# Reading a nanobody interface with an HNH endonuclease

The starting design is a nanobody (VHH) of 118 residues that sets all three of its CDR loops against an HNH endonuclease from Caudoviricetes.

Target sequence: MNLPEHISSKLVYEQRSERVSTPCWVWTGCTTDNGYAISSVGGEQLVHRGVYRLLVGEITEETLDHLCLIKTCVNPEHMDPCSYQENKRRGMALRETCRFGHELDGVRKRPNGATSRYCKQCQARFQREARVRKKAAA

Starting design: QVQLQESGGGLVQPGGSLRLSCAASGFTVGSSIMSWVRQAPGEGREWVSSILPPRGRTYYADSVKGRFTIARDNVKNTLYLLMDSLKSDDTAVYYCARLDLELFGWSWGQGTQVTVSS

In silico complex, binder last:
């Protein structure tokens, strides 16, 4: 039930998030391009997944969501198994702005009853550009 | 100071039931991964069950699925293991375990003896 030394030697615990009530286990080793801790452990290449498998058990969902929002954290207390769809929804719900930095000031209802936010400015621009492209192609 | 105190063990006949308790102090049970582990005489420690923050997702060893239930009471800061349909193979010292942030691993209390015997 202990972590391998090549993993534990590269962890420091640190209070990095007010979203969780325990310190993060912050990885100090190599990371992926997207900023996740990477090292072979527990039959995984992503450290947070490997640590979860070693200390908790099988990952029964497609993803482990970082509740603390710290990508280099591997503390399994901060991991929540969830589907890719749910993980994406949570990430979108946390955004304050669109990818161009504008306020998400529009709301729409989806067929399943859920709501999502969008940028009215960008939506209007994309619709105008789509109309222009259709005219040019004709 | 972190403390874990197990209680509720005892002697019970096969098919019987027990509820184990683990009173915790110095940390919040509902914010930590909590587990029950057991150790039979002459054997290593065997993981039994875990409950995870924040929503209380639970995991069970195959040997106890359908018979044991892990639960917590965040108001009393107490972890429980409800054991039904007990078998002689369940005889062991049962430990409450907490993920120890400084050890990057598990630590546990003093244990409570469960004996299943006719």
């Amino acid at each position: 039930m202990n972590l391998p030394e090549h993993i534990s030697s590269k962890l420091v615990y640190e209070q990095r998030s007010e979203r969780v009530s325990t310190p993060c286990w912050v990885w100090t080793g190599c990371t992926t391009d997207n900023g996740y801790a990477i090292s072979s452990v527990g039959g995984e290449q992503l450290v947070h997944r490997g640590v979860y498998r070693l200390l908790v058990g099988e990952i029964t969902e497609e993803t482990l969501d970082h509740l603390c929002l710290i990508k280099t954290c591997v503390n399994p207390e901060h991991m929540d198994p969830c589907s890719y769809q749910e993980n994406k929804r949570r990430g979108m719900a946390l955004r304050e702005t669109c990818r161009f930095g504008h306020e998400l000031d529009g709301v729409r209802k989806r067929p399943n009853g859920a709501t999502s936010r969008y940028c009215k400015q960008c939506q209007a621009r994309f619709q105008r550009e789509a109309r222009v492209r259709k005219k040019a192609a004709a | 100071q972190v403390q874990l105190q197990e209680s509720g063990g005892g002697l019970v006949q096969p098919g019987g039931s027990l509820r184990l308790s683990c009173a915790a102090s110095g940390f919040t049970v509902g914010s930590s991964i909590m587990s029950w582990v057991r150790q039979a005489p002459g054997e290593g420690r065997e993981w039994v069950s875990s409950i995870l923050p924040p929503r209380g997702r639970t995991y069970y060893a195959d040997s106890v699925k359908g018979r044991f239930t892990i639960a917590r009471d965040n108001v009393k800061n107490t972890l429980y293991l409800l054991m039904d349909s007990l078998k002689s193979d369940d005889t062991a010292v049962y430990y409450c375990a907490r993920l120890d942030l400084e050890l990057f691993g598990w630590s546990w209390g003093q244990g409570t003896q469960v004996t299943v015997s006719s």

Numbering runs sequentially along each chain and follows no antibody scheme. In CDR1, I33 rests on target P76 and E77. CDR2 covers target Y52 and V56 with L52 and Y59, while its R55 forms a salt bridge with target D80. CDR3 gathers L99, L101 and F104 around target W25, and lays W106 against target M1 and L55.

All structures and outcomes here are computed rather than measured, with each substitution judged by how a predictive model rates the interface. Each trial is made from, and compared with, the best design so far, called the current lead.

## CDR1 and the surface around target E77

Trial 1 makes the substitution I33V in CDR1, and the model finds the variant less likely to bind. Besides packing against target P76 and E77, I33 makes a backbone hydrogen bond to that glutamate. Valine keeps the branched shape but is one carbon shorter, so it may fill the space less well. The variant has no reliable pose in which to check this.

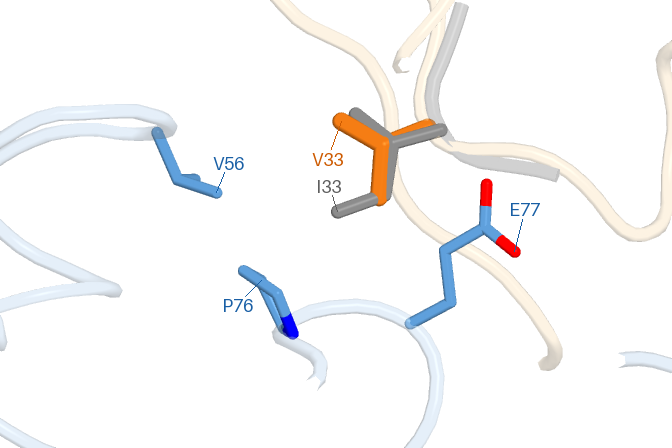
I33V near target V56, P76 and E77, with the old side chain gray, the new one orange and the target's residues blue. The close-ups each come from a single predicted structure, whose polar contacts are dashed; a bond that most other predictions lack is treated as absent in the text.

Trial 2 tries I33T, which is far less likely to bind, by the model. Threonine is about the size of valine, with a hydroxyl in place of one methyl group. Losing both bulk and nonpolar surface beside target P76 could explain the larger drop in this background, though again the binder cannot be placed with confidence.

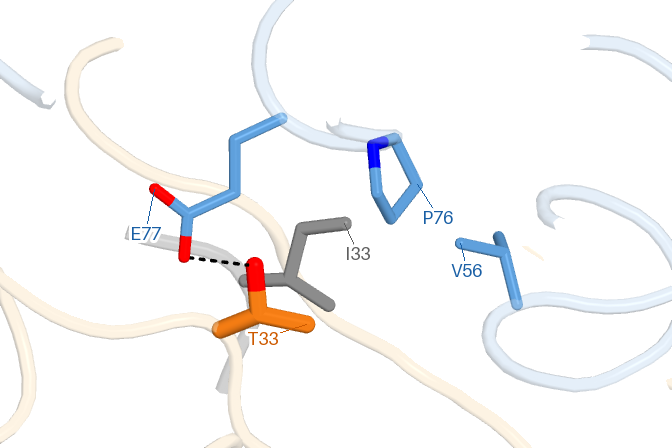
I33T beside target V56, P76 and E77.

Trial 3 pairs S32D in CDR1 with P54S in CDR2, and the predicted likelihood of binding falls sharply. In the current lead, S32 only grazes target E77, and P54 lies against target L67. Aspartate might repel the glutamate, and serine might loosen a loop that proline stiffens. With two substitutions and no dependable pose, neither can be blamed alone.

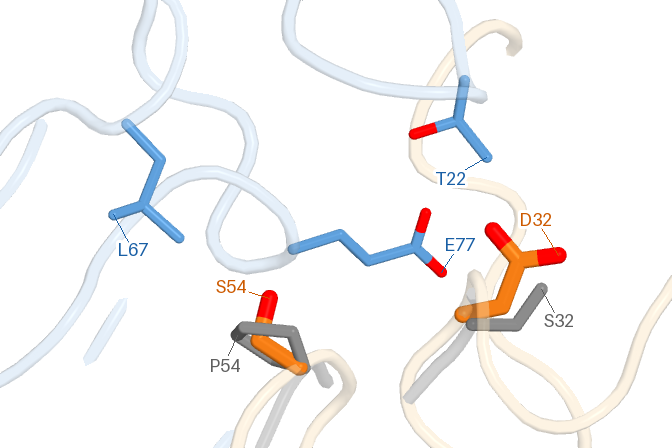
S32D and P54S laid onto the earlier design's pose, with target T22, L67 and E77.

## CDR3 against the target's strands

Trial 4 introduces F104L in CDR3, and the model rates binding as much less likely. F104 spans target L11, V12 and W25, all on strands. Leucine is also hydrophobic, so the result suggests that the reach or flat face of the ring matters. Where the leucine would sit is uncertain.

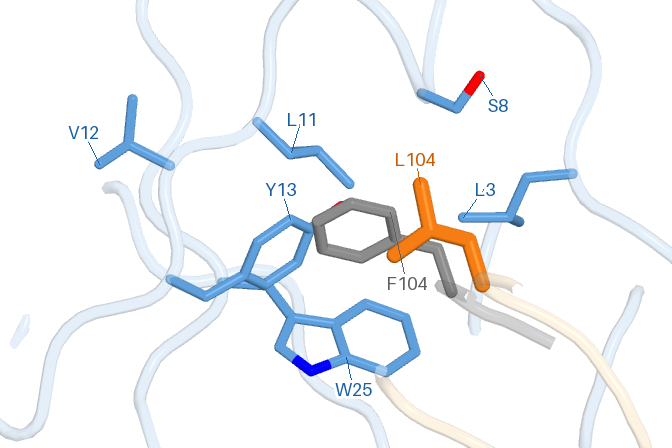
F104L among target L3, S8, L11, V12, Y13 and W25.

Trial 5, D100L in the same loop, gives a design far less likely to bind in the model. D100 hardly meets target W25 and the variant has no trustworthy pose, so contacts do not explain the loss. The aspartate may help shape CDR3.

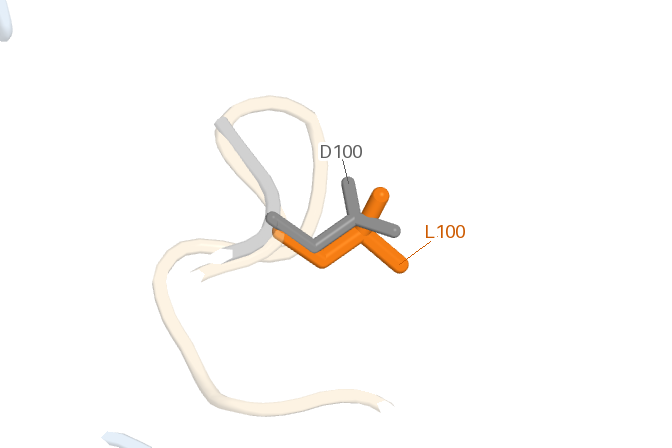
D100L, with no target residue close enough to be drawn.

## CDR2 beside target Y52 and V56

Trial 6 places L52T in CDR2, and by the model the design becomes more likely to bind. Leucine presses on the helical target residues Y52 and V56, whereas threonine only brushes them. Meanwhile binder R57 gains a salt bridge with target E61, and binder Y59 gains packing against target G57. A smaller side chain plausibly lets its neighbours settle into better positions. L52T is carried forward.

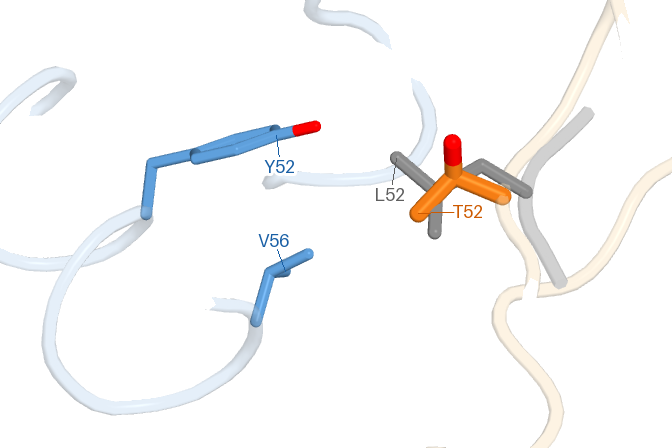
L52T next to target Y52 and V56.

## The CDR3 and CDR1 contacts

Trial 7 makes L101T in CDR3, which raises the modelled likelihood of binding. In the current lead, L101 touches target Y13, T22 and W25. Threonine instead lies against target P23 and W25, and the backbone hydrogen bond to that tryptophan survives. A compact, more polar residue may suit this close approach, although the contacts show no clear cause. L101T joins L52T in the current lead.

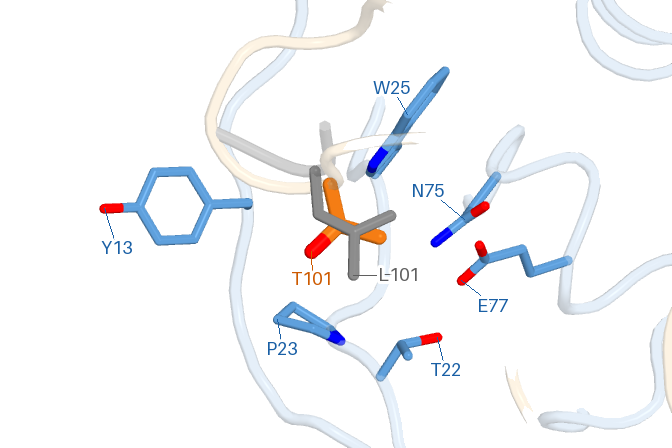
L101T with target Y13, T22, P23, W25, N75 and E77.

Trial 8 combines I33T in CDR1 with W106F in CDR3, and binding is predicted to be far less likely. T33 keeps the packing and backbone hydrogen bond with target E77 but gives up target P76. F106, like the tryptophan, rests on target L55. Elsewhere, binder S31 loses its hydrogen bond to target S21, and binder F104 leaves target V12. Shrinking two side chains seems to thin the interface, but their shares cannot be separated.

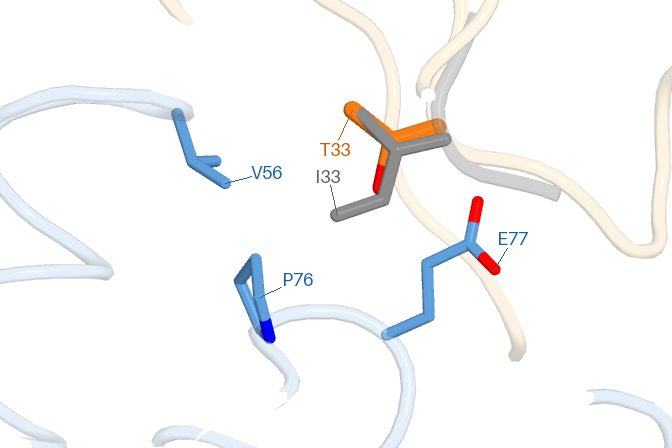
I33T, one of the paired substitutions, with target V56, P76 and E77.

Trial 9 tests F104L on the current lead, and the model judges it much less likely to bind. The phenylalanine reaches target L11, V12, Y13 and W25, while leucine meets only target S8 and Y13. Binder T101 also loses target P23, and a new hydrogen bond from binder R55 to the backbone of target P81 does not compensate. With the same outcome in two backgrounds, the ring appears important for covering these strands.

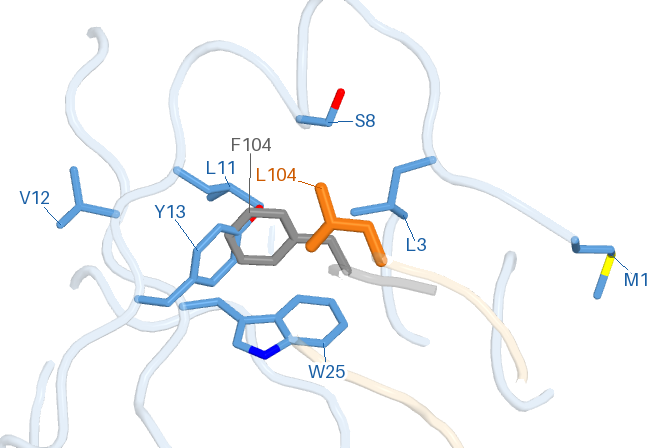
F104L surrounded by target M1, L3, S8, L11, V12, Y13 and W25.

## CDR2 and the neighbouring loops

Trial 10 brings T52F and R55W into CDR2, leaving the design far less likely to bind, according to the model. T52 makes only glancing contact with target Y52 and V56. R55 pairs with target D80, though it also lies near the like charge of target R90. Tryptophan removes that possible repulsion along with the salt bridge, and phenylalanine may crowd the helix. Either substitution could be responsible, and no reliable pose emerges.

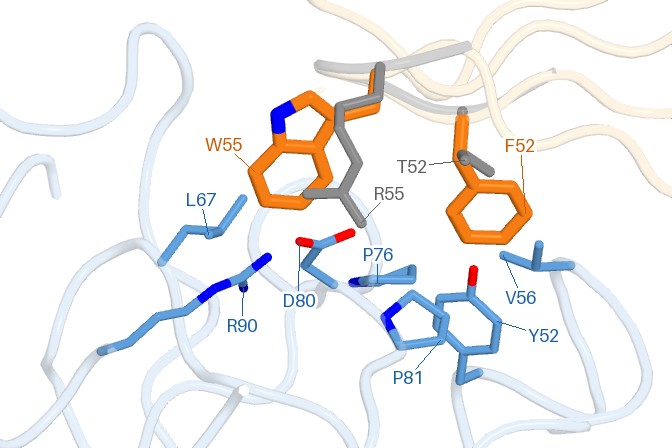
T52F and R55W laid onto the earlier design's pose, with target Y52, V56, L67, P76, D80, P81 and R90.

Trial 11 joins T52I in CDR2 to E102V in CDR3, and the computed chance of binding drops steeply. Isoleucine restores packing against target V56, and valine touches target Y13 as the glutamate does. However, binder R57 loses its salt bridge with target E61, binder Y59 loses packing against target Y52, and binder F104 loses target V12. This fits the idea that bulk at binder position 52 displaces useful contacts, but E102V may contribute too.

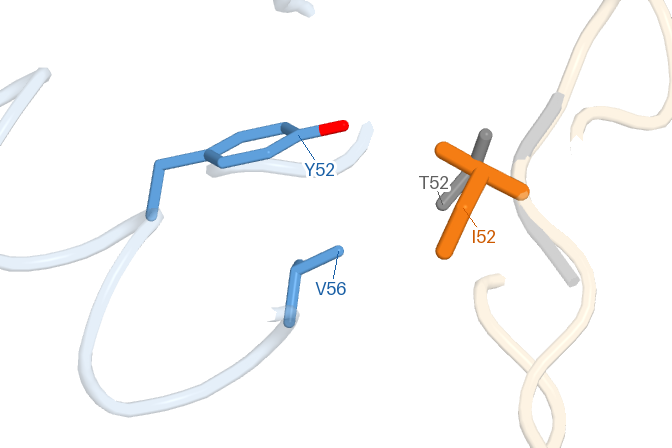
T52I alongside target Y52 and V56.

Trial 12 is P54K in CDR2, a variant the model considers less likely to bind. The proline's packing against target L67 gives way to a faint contact with target R19. Binder R57 gains a salt bridge with target D80, while binder S31 loses its hydrogen bond to target S21. The cost may come from a more flexible loop, or from bringing lysine near another positive charge.

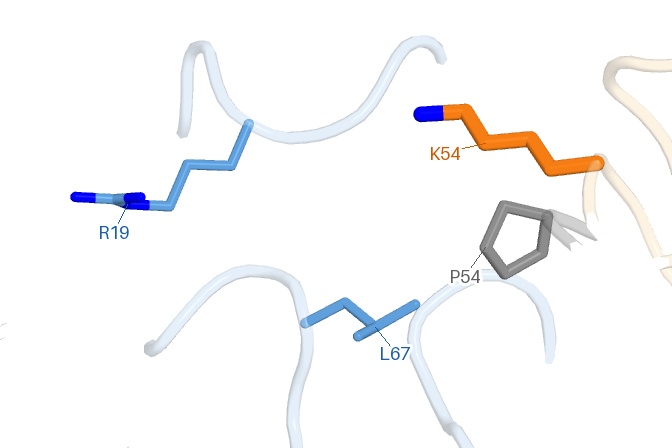
P54K with target R19 and L67.

Trial 13 puts S31H in CDR1, and the predicted likelihood of binding is about unchanged. Histidine keeps the hydrogen bond to target S21 and adds packing against it. Both side chains can serve as polar partners, and the extra surface apparently brings little. The current lead keeps S31.

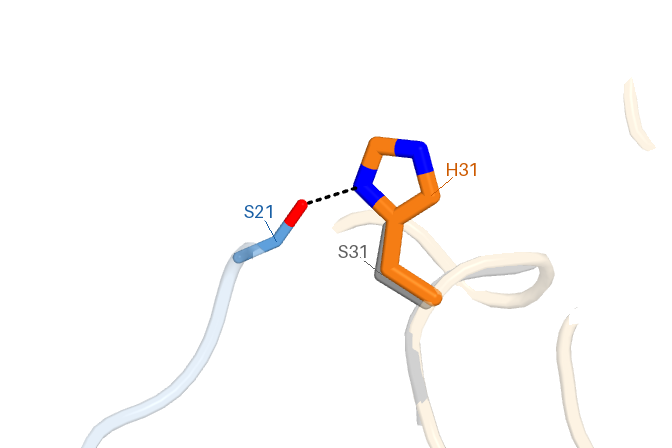
S31H next to target S21.

## Around target E77, L55 and Y13

Trial 14 combines I33T in CDR1 with W106Y in CDR3, and the model finds the result more likely to bind. T33 loses target P76 but adds a side-chain hydrogen bond to target E77, on top of the existing packing and backbone bond. Y106 lies against target M1 and L55 and hydrogen-bonds to the backbone of the latter. Binder S50 gains a hydrogen bond to the backbone of target V56, and binder T101 gains one to target Y13. In exchange, binder S31 loses its bond to target S21, and binder P54 and L99 lose their packing against target L67 and W25, respectively.

Trial 8 is the useful comparison, since the two variants differ only in the hydroxyl that separates tyrosine from phenylalanine at binder position 106. With T33 present, that group makes a large predicted difference, plausibly by anchoring the ring to the target's backbone. Whether T33 itself helps or is merely tolerated remains open. Both substitutions are carried forward.

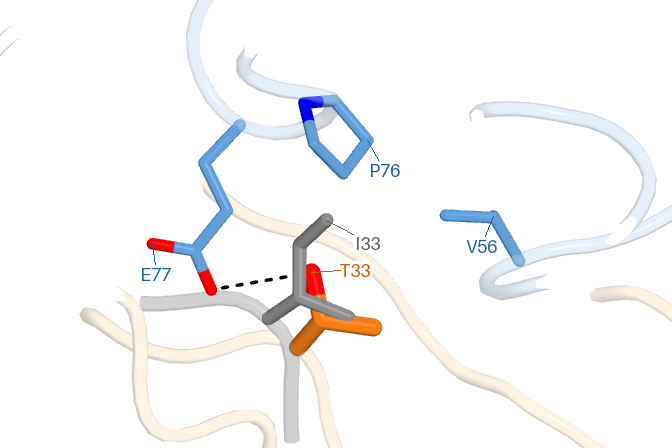
I33T from this pair of substitutions, with target V56, P76 and E77.

Trial 15 makes E102Y in CDR3, and binding becomes less likely by the model. Tyrosine keeps the contact with target Y13 and adds target P23, while binder F104 regains target V12. Binder T101, however, trades its hydrogen bond and packing with target Y13 for packing against target T22 and P23. The new contacts seem to be worth less than those they displace, and E102 stays.

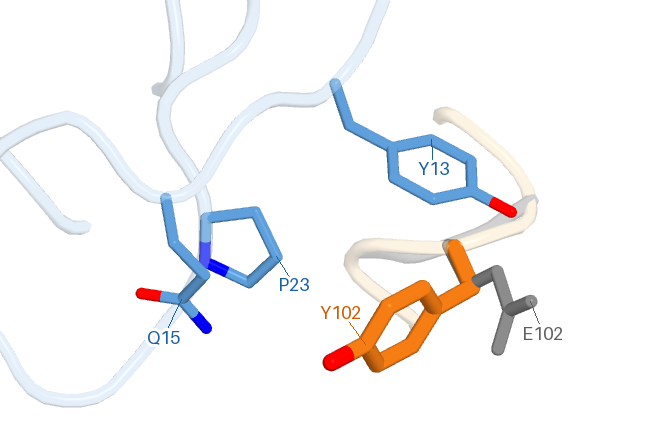
E102Y near target Y13, Q15 and P23.

Trial 16 tries Y106R in CDR3, which the model rates far less likely to bind. Y106 offers a ring to the nonpolar target residues M1 and L55, and a hydroxyl to the backbone of the latter. Arginine can also donate hydrogen bonds, but its flexible, charged side chain probably suits this patch poorly. The variant's pose is too uncertain to confirm this.

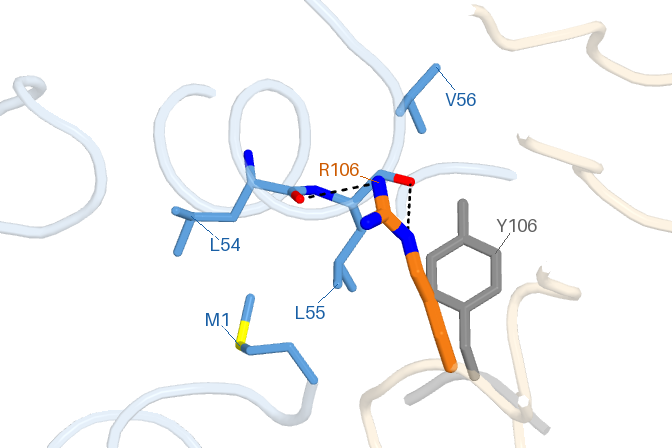
Y106R with target M1, L54, L55 and V56.

## What this target wants from a binder

The best design of the series comes from trial 14 and carries I33T, L52T, L101T and W106Y. By the model, it is far more likely to bind than the starting design, and its interface is predicted with confidence.

Final design: QVQLQESGGGLVQPGGSLRLSCAASGFTVGSSTMSWVRQAPGEGREWVSSITPPRGRTYYADSVKGRFTIARDNVKNTLYLLMDSLKSDDTAVYYCARLDTELFGYSWGQGTQVTVSS

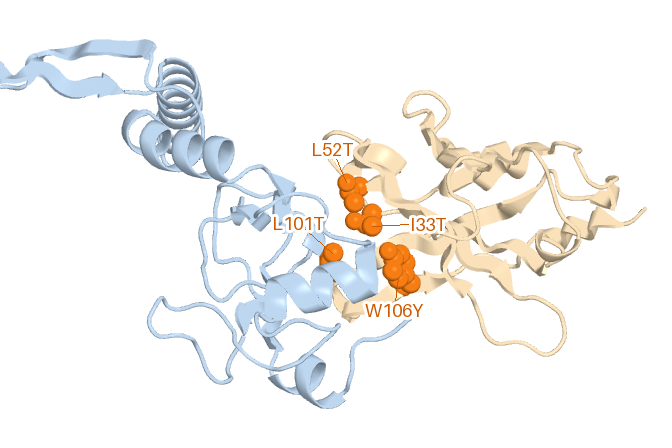
The whole final complex, with the target pale blue, the binder pale orange and the side chains that differ from the start as orange spheres.

The predictions favor two aromatic anchors in CDR3: phenylalanine at 104, covering target L11, Y13 and W25, and tyrosine at 106, meeting target M1 and L55 with both ring and hydroxyl. They prefer threonine to leucine at binder position 101, beside target W25 and Y13, and at binder position 52, where it seems to leave room for its neighbours. At binder position 33, facing target E77, isoleucine does best in the starting background, and threonine appears in an improved design only alongside Y106.

CDR2 supplies further polar contacts, with R55 paired to target D80, R57 paired to target E61, and Y59 hydrogen-bonded to target Y52. Support for these comes from the modelled structures, since none is substituted alone.

The predictions disfavor leucine at binder positions 100 and 104, lysine at 54, tyrosine at 102, arginine at 106, and probably any bulky hydrophobic residue at 52. Across the series, they favor side chains that suit the surrounding contacts, and added packing alone does not reliably make predicted binding more likely.